Designing a minibinder against the toluene-4-monooxygenase effector

The target is the effector component of the bacterial toluene-4-monooxygenase system. Its binding site takes in the N-terminal helix, the loop that follows it and a neighbouring surface made largely of strands.

Target sequence: MSTLADQALHNNNVGPIIRAGDLVEPVIETAEIDNPGKEITVEDRRAYVRIAAEGELILTRKTLEEQLGRPFNMQELEINLASFAGQIQADEDQIRFYFDKTM

Starting minibinder, 93 residues: GTKYFYFPNPEGGPPPITIVVPEPESEEMRELLEGQIKSNLYLALKYILLLKDEKEKKRFRKILKRIAREIKREMPKASKKFKKFLEELIRYL

Here is the predicted structure of the unmutated complex.
Amino acid sequence: MSTLADQALHNNNVGPIIRAGDLVEPVIETAEIDNPGKEITVEDRRAYVRIAAEGELILTRKTLEEQLGRPFNMQELEINLASFAGQIQADEDQIRFYFDKTM
Amino acid sequence: GTKYFYFPNPEGGPPPITIVVPEPESEEMRELLEGQIKSNLYLALKYILLLKDEKEKKRFRKILKRIAREIKREMPKASKKFKKFLEELIRYL
């Protein structure tokens, strides 16, 4: 099995790139709260932040509102979403980045 | 403008992987974008490797190869490491 194939079979990295602003820290905290027991990786490049987890990353509106201290519309997160890895499911209550295929 | 590459669903329906390639606004964004695209290309390759039908595997390898070539063309200022990754992937496929 080639190194590429091995890396691909073991890769399940999912999650967003978000434009910097007052949302970044609340989103990071939300990622940790809504995905208990998961390692959340953060690559902060000042203007943009990449947030990732293995297999699934859920961000709920409820937790985000708690972290922001104000009501929050999930569409505001979508406006700041520059890119993402994996598949996406989104509604008024949450956004989910995921990839379900396993060996 | 922003380019979108769709890796199709072998079973039909919505694409399982969408690769978003915006025009980078900065070197910092370009670095993050390279990592994100690499992650999505790995996920697409994983999907192919897990297919059971060899005819579908061959078909989707060709699709992913074309996508990797198009991404390489759309990102002429990409880092050396990222270009090398794309070349290696294209060669493998």
């Amino acid at each position: 099995m080639s190194t590429l194939a091995d890396q691909a079979l073991h890769n399940n990295n999912v999650g967003p790139i978000i434009r910097a602003g007052d949302l970044v820290e609340p989103v990071i905290e939300t990622a940790e709260i809504d995905n208990p027991g998961k390692e959340i990786t953060v690559e902060d490049r000042r203007a943009y932040v990449r947030i990732a987890a293995e297999g699934e990353l859920i961000l709920t509106r409820k937790t985000l509102e708690e972290q922001l201290g104000r009501p929050f519309n999930m569409q505001e997160l979508e406006i700041n979403l520059a890119s993402f890895a994996g598949q996406i499911q989104a509604d008024e209550d949450q956004i989910r980045f995921y990839f379900d295929k396993t060996m | 403008g922003t380019k979108y590459f769709y890796f199709p669903n072998p079973e039909g329906g919505p694409p399982p992987i969408t690769i978003v390639v915006p025009e980078p606004e900065s070197e910092e964004m370009r670095e993050l974008l390279e990592g994100q695209i690499k992650s999505n290309l790995y996920l697409a390759l994983k999907y192919i490797l897990l297919l059971k039908d060899e005819k579908e595997k061959k078909r989707f390898r060709k699709i992913l190869k074309r996508i990797a070539r198009e991404i390489k063309r759309e990102m002429p200022k990409a880092s050396k490491k990222f270009k090398k990754f794309l070349e290696e992937l294209i060669r493998y496929l």

However believable they look, all the structures and binding effects described here are computed predictions, not measurements. Each variant is made from the running best and compared with it. Swaps are always in the binder, and target residues are identified as such.

1. What does E25M, in a binder loop, do to the starting design? Prediction: The variant roughly matches it in silico. E25 forms a salt bridge with target R19 and a hydrogen bond with target Y48, whereas methionine finds no lasting partner. The backbone hydrogen bond from binder P16 to target Q87 also goes. These polar links seem to add little, perhaps because water competes for them. The swap is not kept.

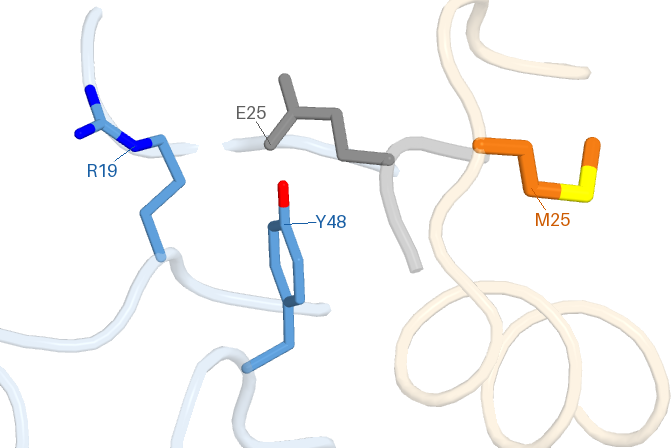
E25M is shown with target R19 and Y48, the old side chain in gray, the new one in orange and the target's residues in blue. Each close-up shows one of several predicted models, with close polar atoms joined by dashes; the text counts only contacts that most of the models share.

2. How does M29F, in the binder's first helix, compare? Prediction: The result is about level, and the starting design remains the running best. Methionine rests against target Y48, and the larger phenylalanine also reaches target I17 and A82. Elsewhere, hydrogen bonds are both gained and lost. The wider nonpolar contact brings no net advantage.

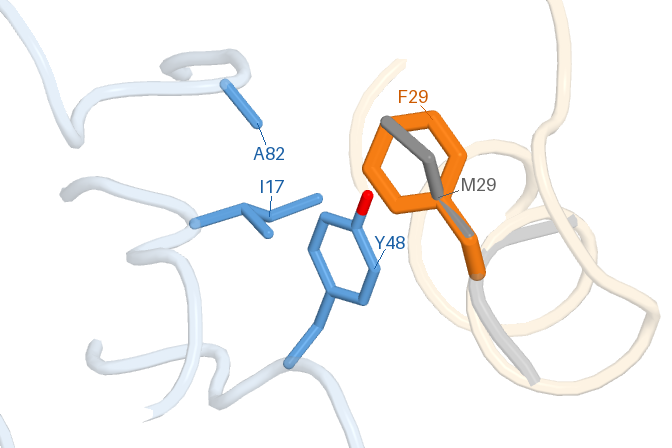
M29F is shown with target I17, Y48 and A82.

3. What follows from S39N, farther along the first helix? Prediction: This variant outperforms the starting design in silico and becomes the running best. Serine hydrogen-bonds to target R50, while asparagine bonds to target N11 and the backbone of target N13. Its amide extends farther than a hydroxyl and has separate donor and acceptor groups, which probably suits the polar stretch after the target's N-terminal helix.

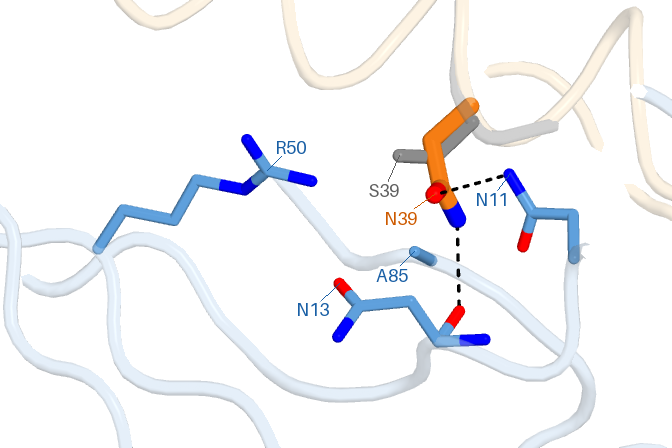
S39N is shown with target N11, N13, R50 and A85.

4. With N39 in place, what is the effect of the loop swap P14N? Prediction: It ties with the running best and is set aside. Proline has no persistent contact with the target, and asparagine only grazes target Q87. Other contacts appear, including a salt bridge between binder E11 and target K101, without shifting the outcome.

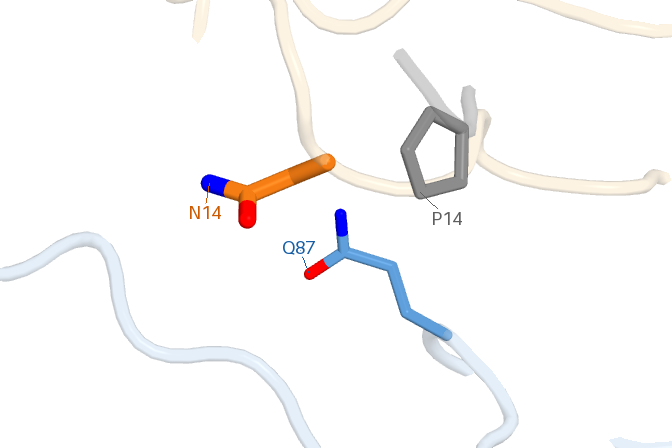
P14N is shown near target Q87, with the old binder overlaid on the new pose.

5. Does L32M, in the first helix, change the design's standing? Prediction: There is no appreciable change, so leucine stays. L32 lies against target E43, R45 and Y48, and methionine adds target I17, V49 and R50. Either side chain can plausibly cover the tyrosine ring and the hydrocarbon portions of the charged residues, and methionine's extra reach may be offset by its flexibility.

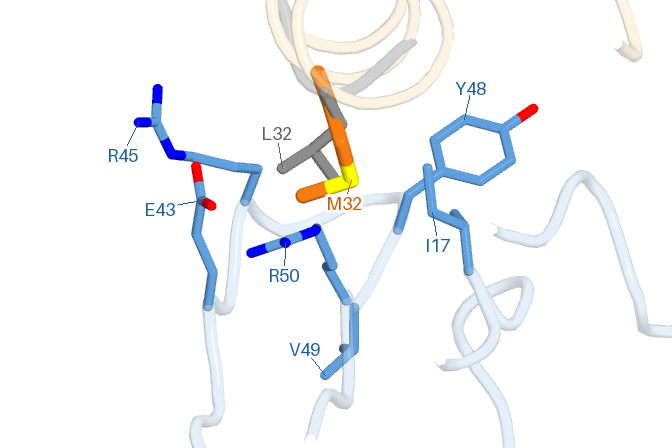
L32M is shown with target I17, E43, R45, Y48, V49 and R50.

6. How does P16L, in the binder's second strand, fare? Prediction: In silico it outperforms the running best, and L16 is carried forward alongside N39. The position gives up a backbone hydrogen bond to target Q87 and settles against target F99 and K101. New contacts also form between binder I17 and target G86, binder N39 and target A85, and binder Y92 and target S2. Covering the aromatic ring with a branched nonpolar side chain is a likely source of the gain.

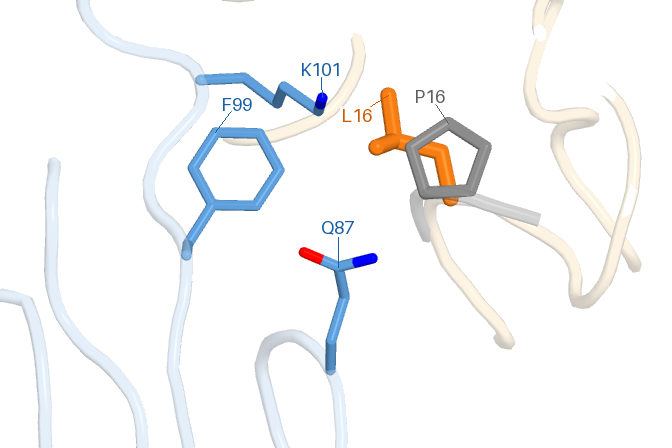
P16L is shown with target Q87, F99 and K101.

7. What happens when Y92F removes a hydroxyl from the binder's third helix? Prediction: The two designs come out about even, and tyrosine is retained. Both rings touch target S2 and L4, with phenylalanine also meeting target A5. The ring appears to supply what this position contributes, leaving the hydroxyl dispensable.

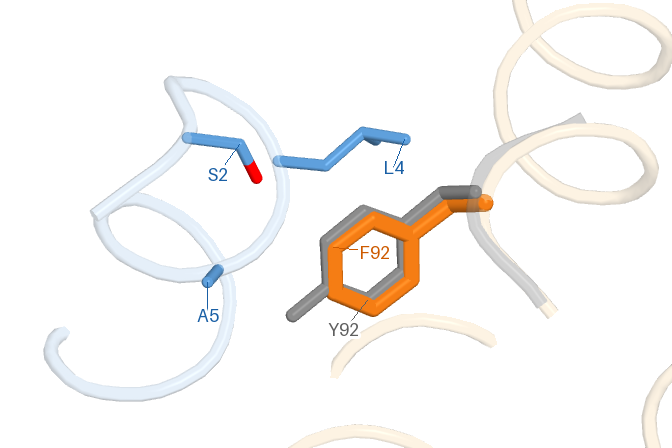
Y92F is shown with target S2, L4 and A5.

8. What about E28D, which shortens an acidic side chain early in the first helix? Prediction: Performance is essentially unchanged, and the swap is dropped. Glutamate and aspartate both sit against target R45. Each places a negative charge near the arginine, which may be why the length matters little.

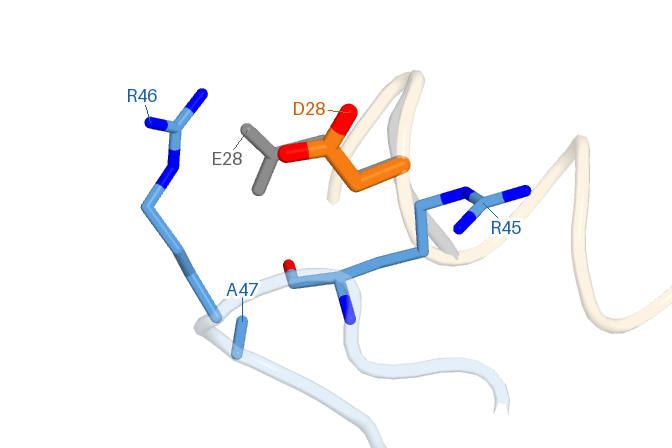
E28D is shown with target R45, R46 and A47.

9. Where does Y42L, in the first helix, leave the design? Prediction: It is on a par with the running best, which keeps Y42. Tyrosine spans target L4, Q7, A8 and N11, while leucine reaches only target Q7 and A8. Gains elsewhere may compensate, since binder L45 picks up target L4 and the backbone of binder N39 hydrogen-bonds to target N11.

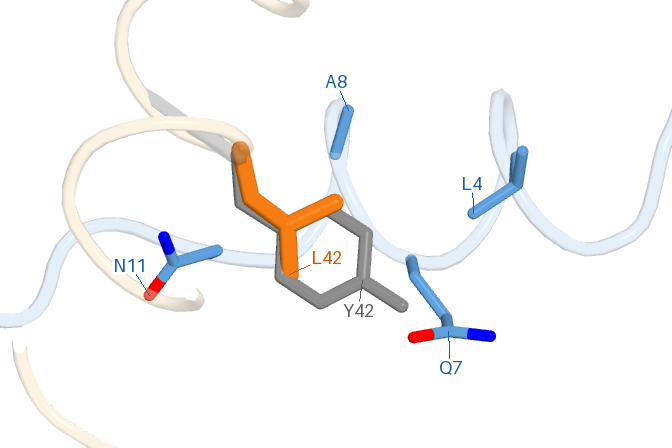
Y42L is shown with target L4, Q7, A8 and N11.

10. How does the design respond to L33K, also in the first helix? Prediction: The variant underperforms in silico and is discarded. Leucine only brushes target I17 and S83, and lysine holds no regular contact, so little is lost directly. However, binder V20 also loses its contact with target F84. L33 may support the binder's nonpolar packing beside the interface, a role that would suit a charged residue poorly.

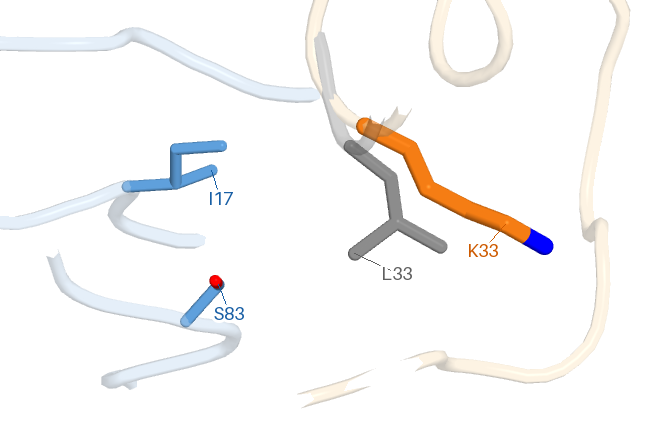
L33K is shown with target I17 and S83.

11. What comes of pairing P14N in the loop with Y42H in the first helix? Prediction: Together they outperform the running best in silico, and both are carried forward. Neither residue at position 14 engages the target consistently. Histidine keeps tyrosine's contacts with target Q7, A8 and N11 and adds a hydrogen bond to that asparagine, while binder L45 takes over the contact with target L4. The new bond is a plausible contributor, and P14N was neutral in an earlier design, but Y42H is not tested alone, so the gain belongs to the pair.

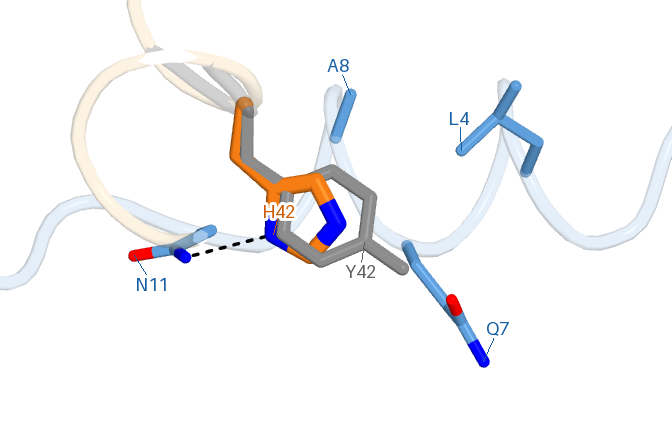
Y42H is shown with target L4, Q7, A8 and N11.

12. Does the loop swap N9L make a difference? Prediction: It roughly equals the running best and is not adopted. Leucine reaches target Q87, where asparagine has no stable contact, and binder N14 gains hydrogen bonds to target Q87 and Y98. Meanwhile, binder I17 loses target G86 and F99, and binder V20 loses target S83. The loop's gains and the strand's losses may cancel.

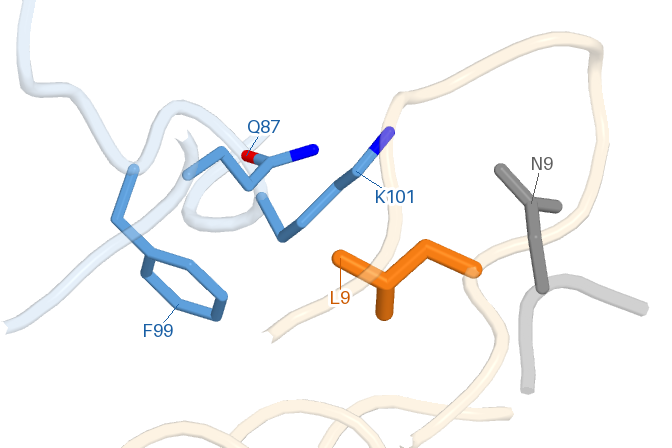
N9L is shown with target Q87, F99 and K101.

13. How do L43F and K46E, a turn apart in the first helix, perform together? Prediction: They underperform in silico by a wide margin, and neither is kept. L43 touches target F99, and phenylalanine adds target N12, N13, V14 and G86. K46 hydrogen-bonds to target N12 and the backbone of target N11. Glutamate loses those bonds and the contact with target F99, although it forms a salt bridge with target K101. Binder H42 also loses its bond to target N11. Crowding by the ring, loss of lysine's donor group, or both could disturb the fit to this loop.

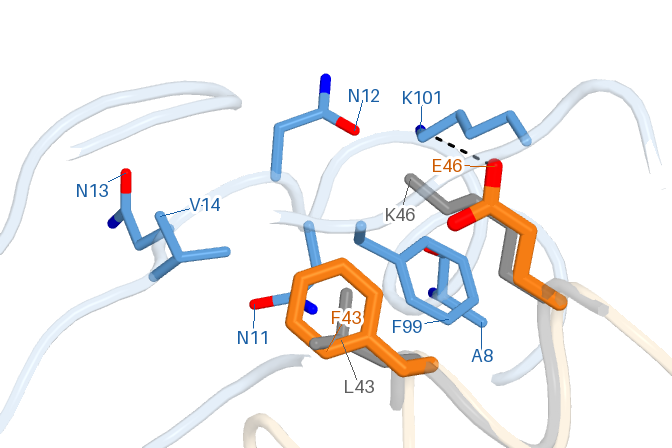
K46E and L43F are shown with target A8, N11, N12, N13, V14, F99 and K101.

14. What does G13E do in a binder loop? Prediction: The outcome is neutral, and glycine stays. Neither residue makes sustained contact with the target, so the added charge presumably has no partner to attract or repel across the interface.

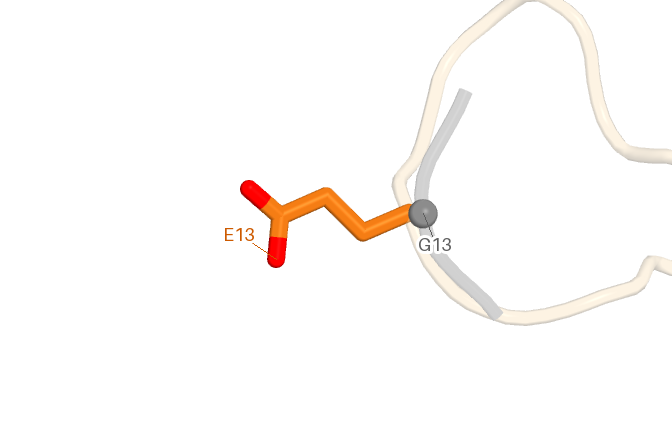
G13E is shown with no target residue near enough to be drawn.

15. What is the result of combining L33F and N40H in the first helix? Prediction: The combination strongly underperforms in silico, leaving the running best in place. Phenylalanine makes fuller contact with target I17 and S83 than leucine does. N40 hydrogen-bonds to the target backbone at both F84 and G86, but histidine keeps only the first bond. Binder I17 also loses target G86 and F99, and binder E25 loses its bond to target Y48. The bulkier residues may disrupt a close fit along the target backbone, though their effects cannot be separated.

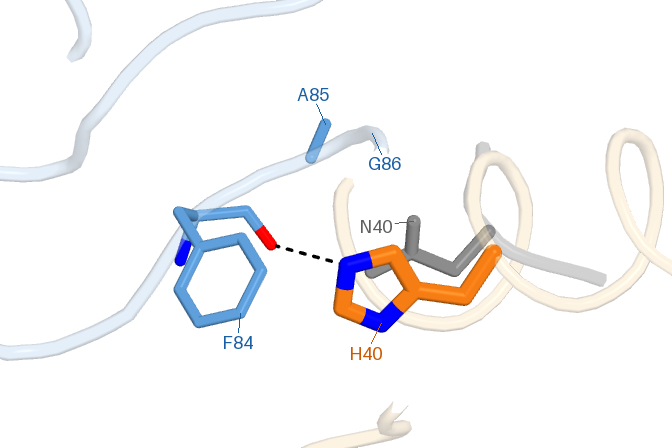
N40H is shown with target F84, A85 and G86.

16. What if E28D in the first helix and Y92F in the third are made at once? Prediction: The variant draws level with the running best, and neither swap is retained. Aspartate preserves the contact with target R45. Phenylalanine stays against target L4 and A5 but loses target S2. These conservative swaps appear as harmless together as they are separately.

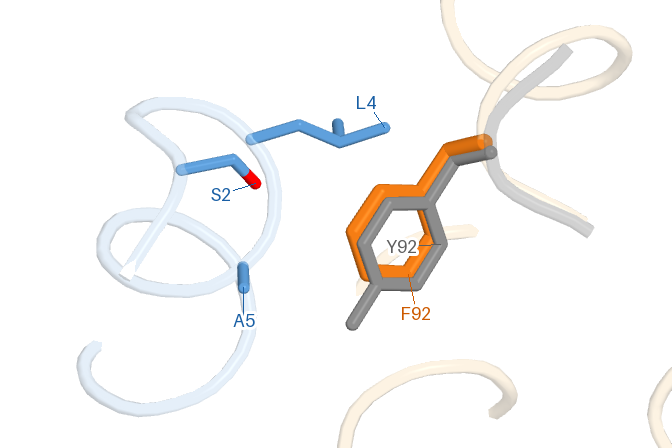
Y92F, from the paired swaps, is shown with target S2, L4 and A5.

17. How does Y92F alone compare with the present running best? Prediction: Again the designs are about equal, so Y92 remains. The ring in the third helix keeps target L4 and A5 and lets go of target S2, which suggests that the serine contact counts for little.

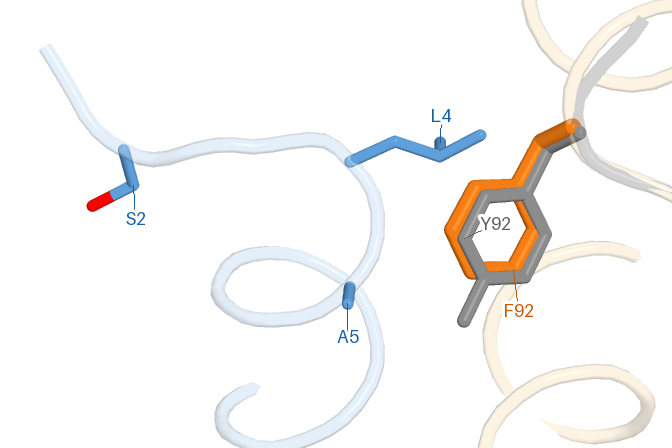
Y92F is shown with target S2, L4 and A5.

18. What follows from L16K in the second strand together with N39S in the first helix? Prediction: In silico the pair underperforms by a large amount and is rejected. Lysine leaves leucine's partner, target F99, to touch target Q87 and M103 and hydrogen-bond to the backbone of target D100. Serine keeps the bond to target R50 that N39 makes in the running best, but loses the bond to the target N13 backbone and the contacts with target N13 and A85. Each swap removes a residue that helped on its own, so both probably contribute.

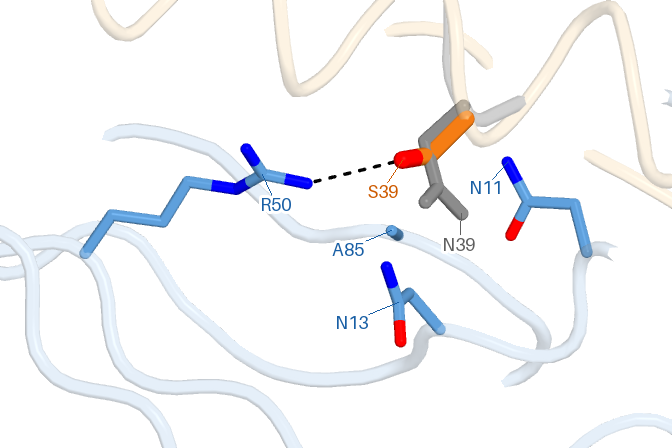
N39S is shown with target N11, N13, R50 and A85.

19. How does the design fare with L32S and H42S, both in the first helix? Prediction: This variant underperforms in silico, and the running best stands. L32 covers target E43, R45, Y48 and V49, whereas serine merely skims target I17, R45 and Y48. S42 still hydrogen-bonds to target N11 but loses histidine's contacts with target Q7 and A8. Binder N39 also loses its bond to target R50, and binder V20 parts from target F84. Reduced surface coverage at one or both positions is a likely cause.

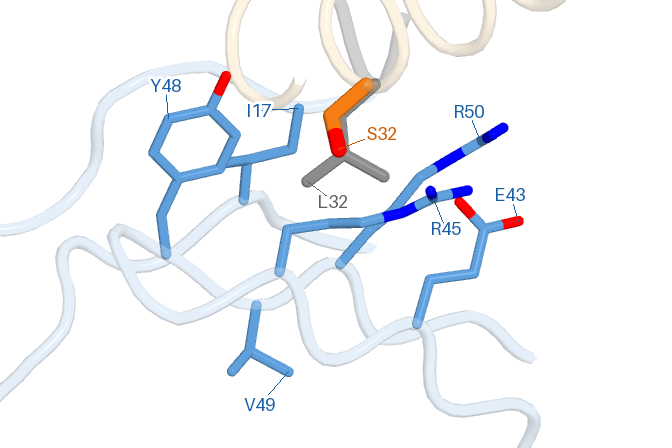
L32S is shown with target I17, E43, R45, Y48, V49 and R50.

The best design overall is variant 11, which carries P14N, P16L, S39N and Y42H. It far outperforms the starting design in silico, and its interface is predicted with confidence.

Final sequence: GTKYFYFPNPEGGNPLITIVVPEPESEEMRELLEGQIKNNLHLALKYILLLKDEKEKKRFRKILKRIAREIKREMPKASKKFKKFLEELIRYL

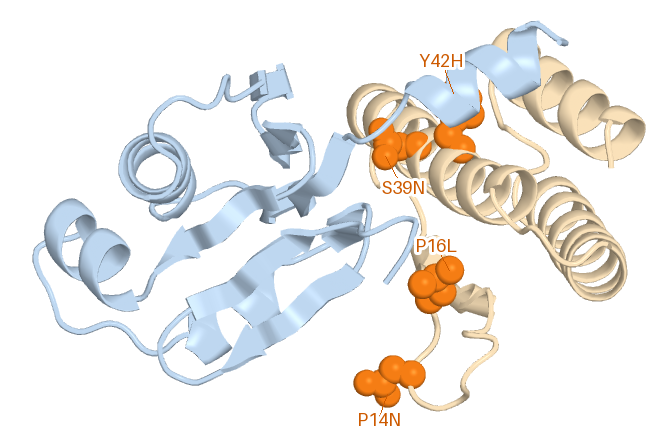
The final complex is shown with the target in pale blue, the binder in pale orange and the side chains that differ from the start as orange spheres.

The predictions favor a binder whose first helix lays well-fitted polar groups along the target's backbone. Binder Q36 bonds to the backbone of target G15, binder N39 to that of target N13, binder N40 to that of target F84 and G86, and binder K46 to that of target N11. Asparagine is preferred to serine at binder position 39. Histidine at 42, favored in company with binder N14, both covers the target's helix and hydrogen-bonds to target N11.

Around this polar centre, the predictions favor nonpolar coverage: leucine at binder position 16 against target F99, leucine or methionine at 32 beside target R45 and Y48, and leucine at 33. The modelled interface also sets binder V20 against target F84, and binder L45, L49, L50, F85 and L89 along the target's N-terminal helix, where tyrosine and phenylalanine serve equally at binder position 92.

The predictions disfavor lysine at binder position 33 and the pairs L43F with K46E, L33F with N40H, L16K with N39S, and L32S with H42S. The single swaps tried at binder positions 9, 13, 14, 25, 28 and 29 change little, even when they add contacts. The favored designs extend their fit while preserving the central hydrogen bonds and the nonpolar packing on either side.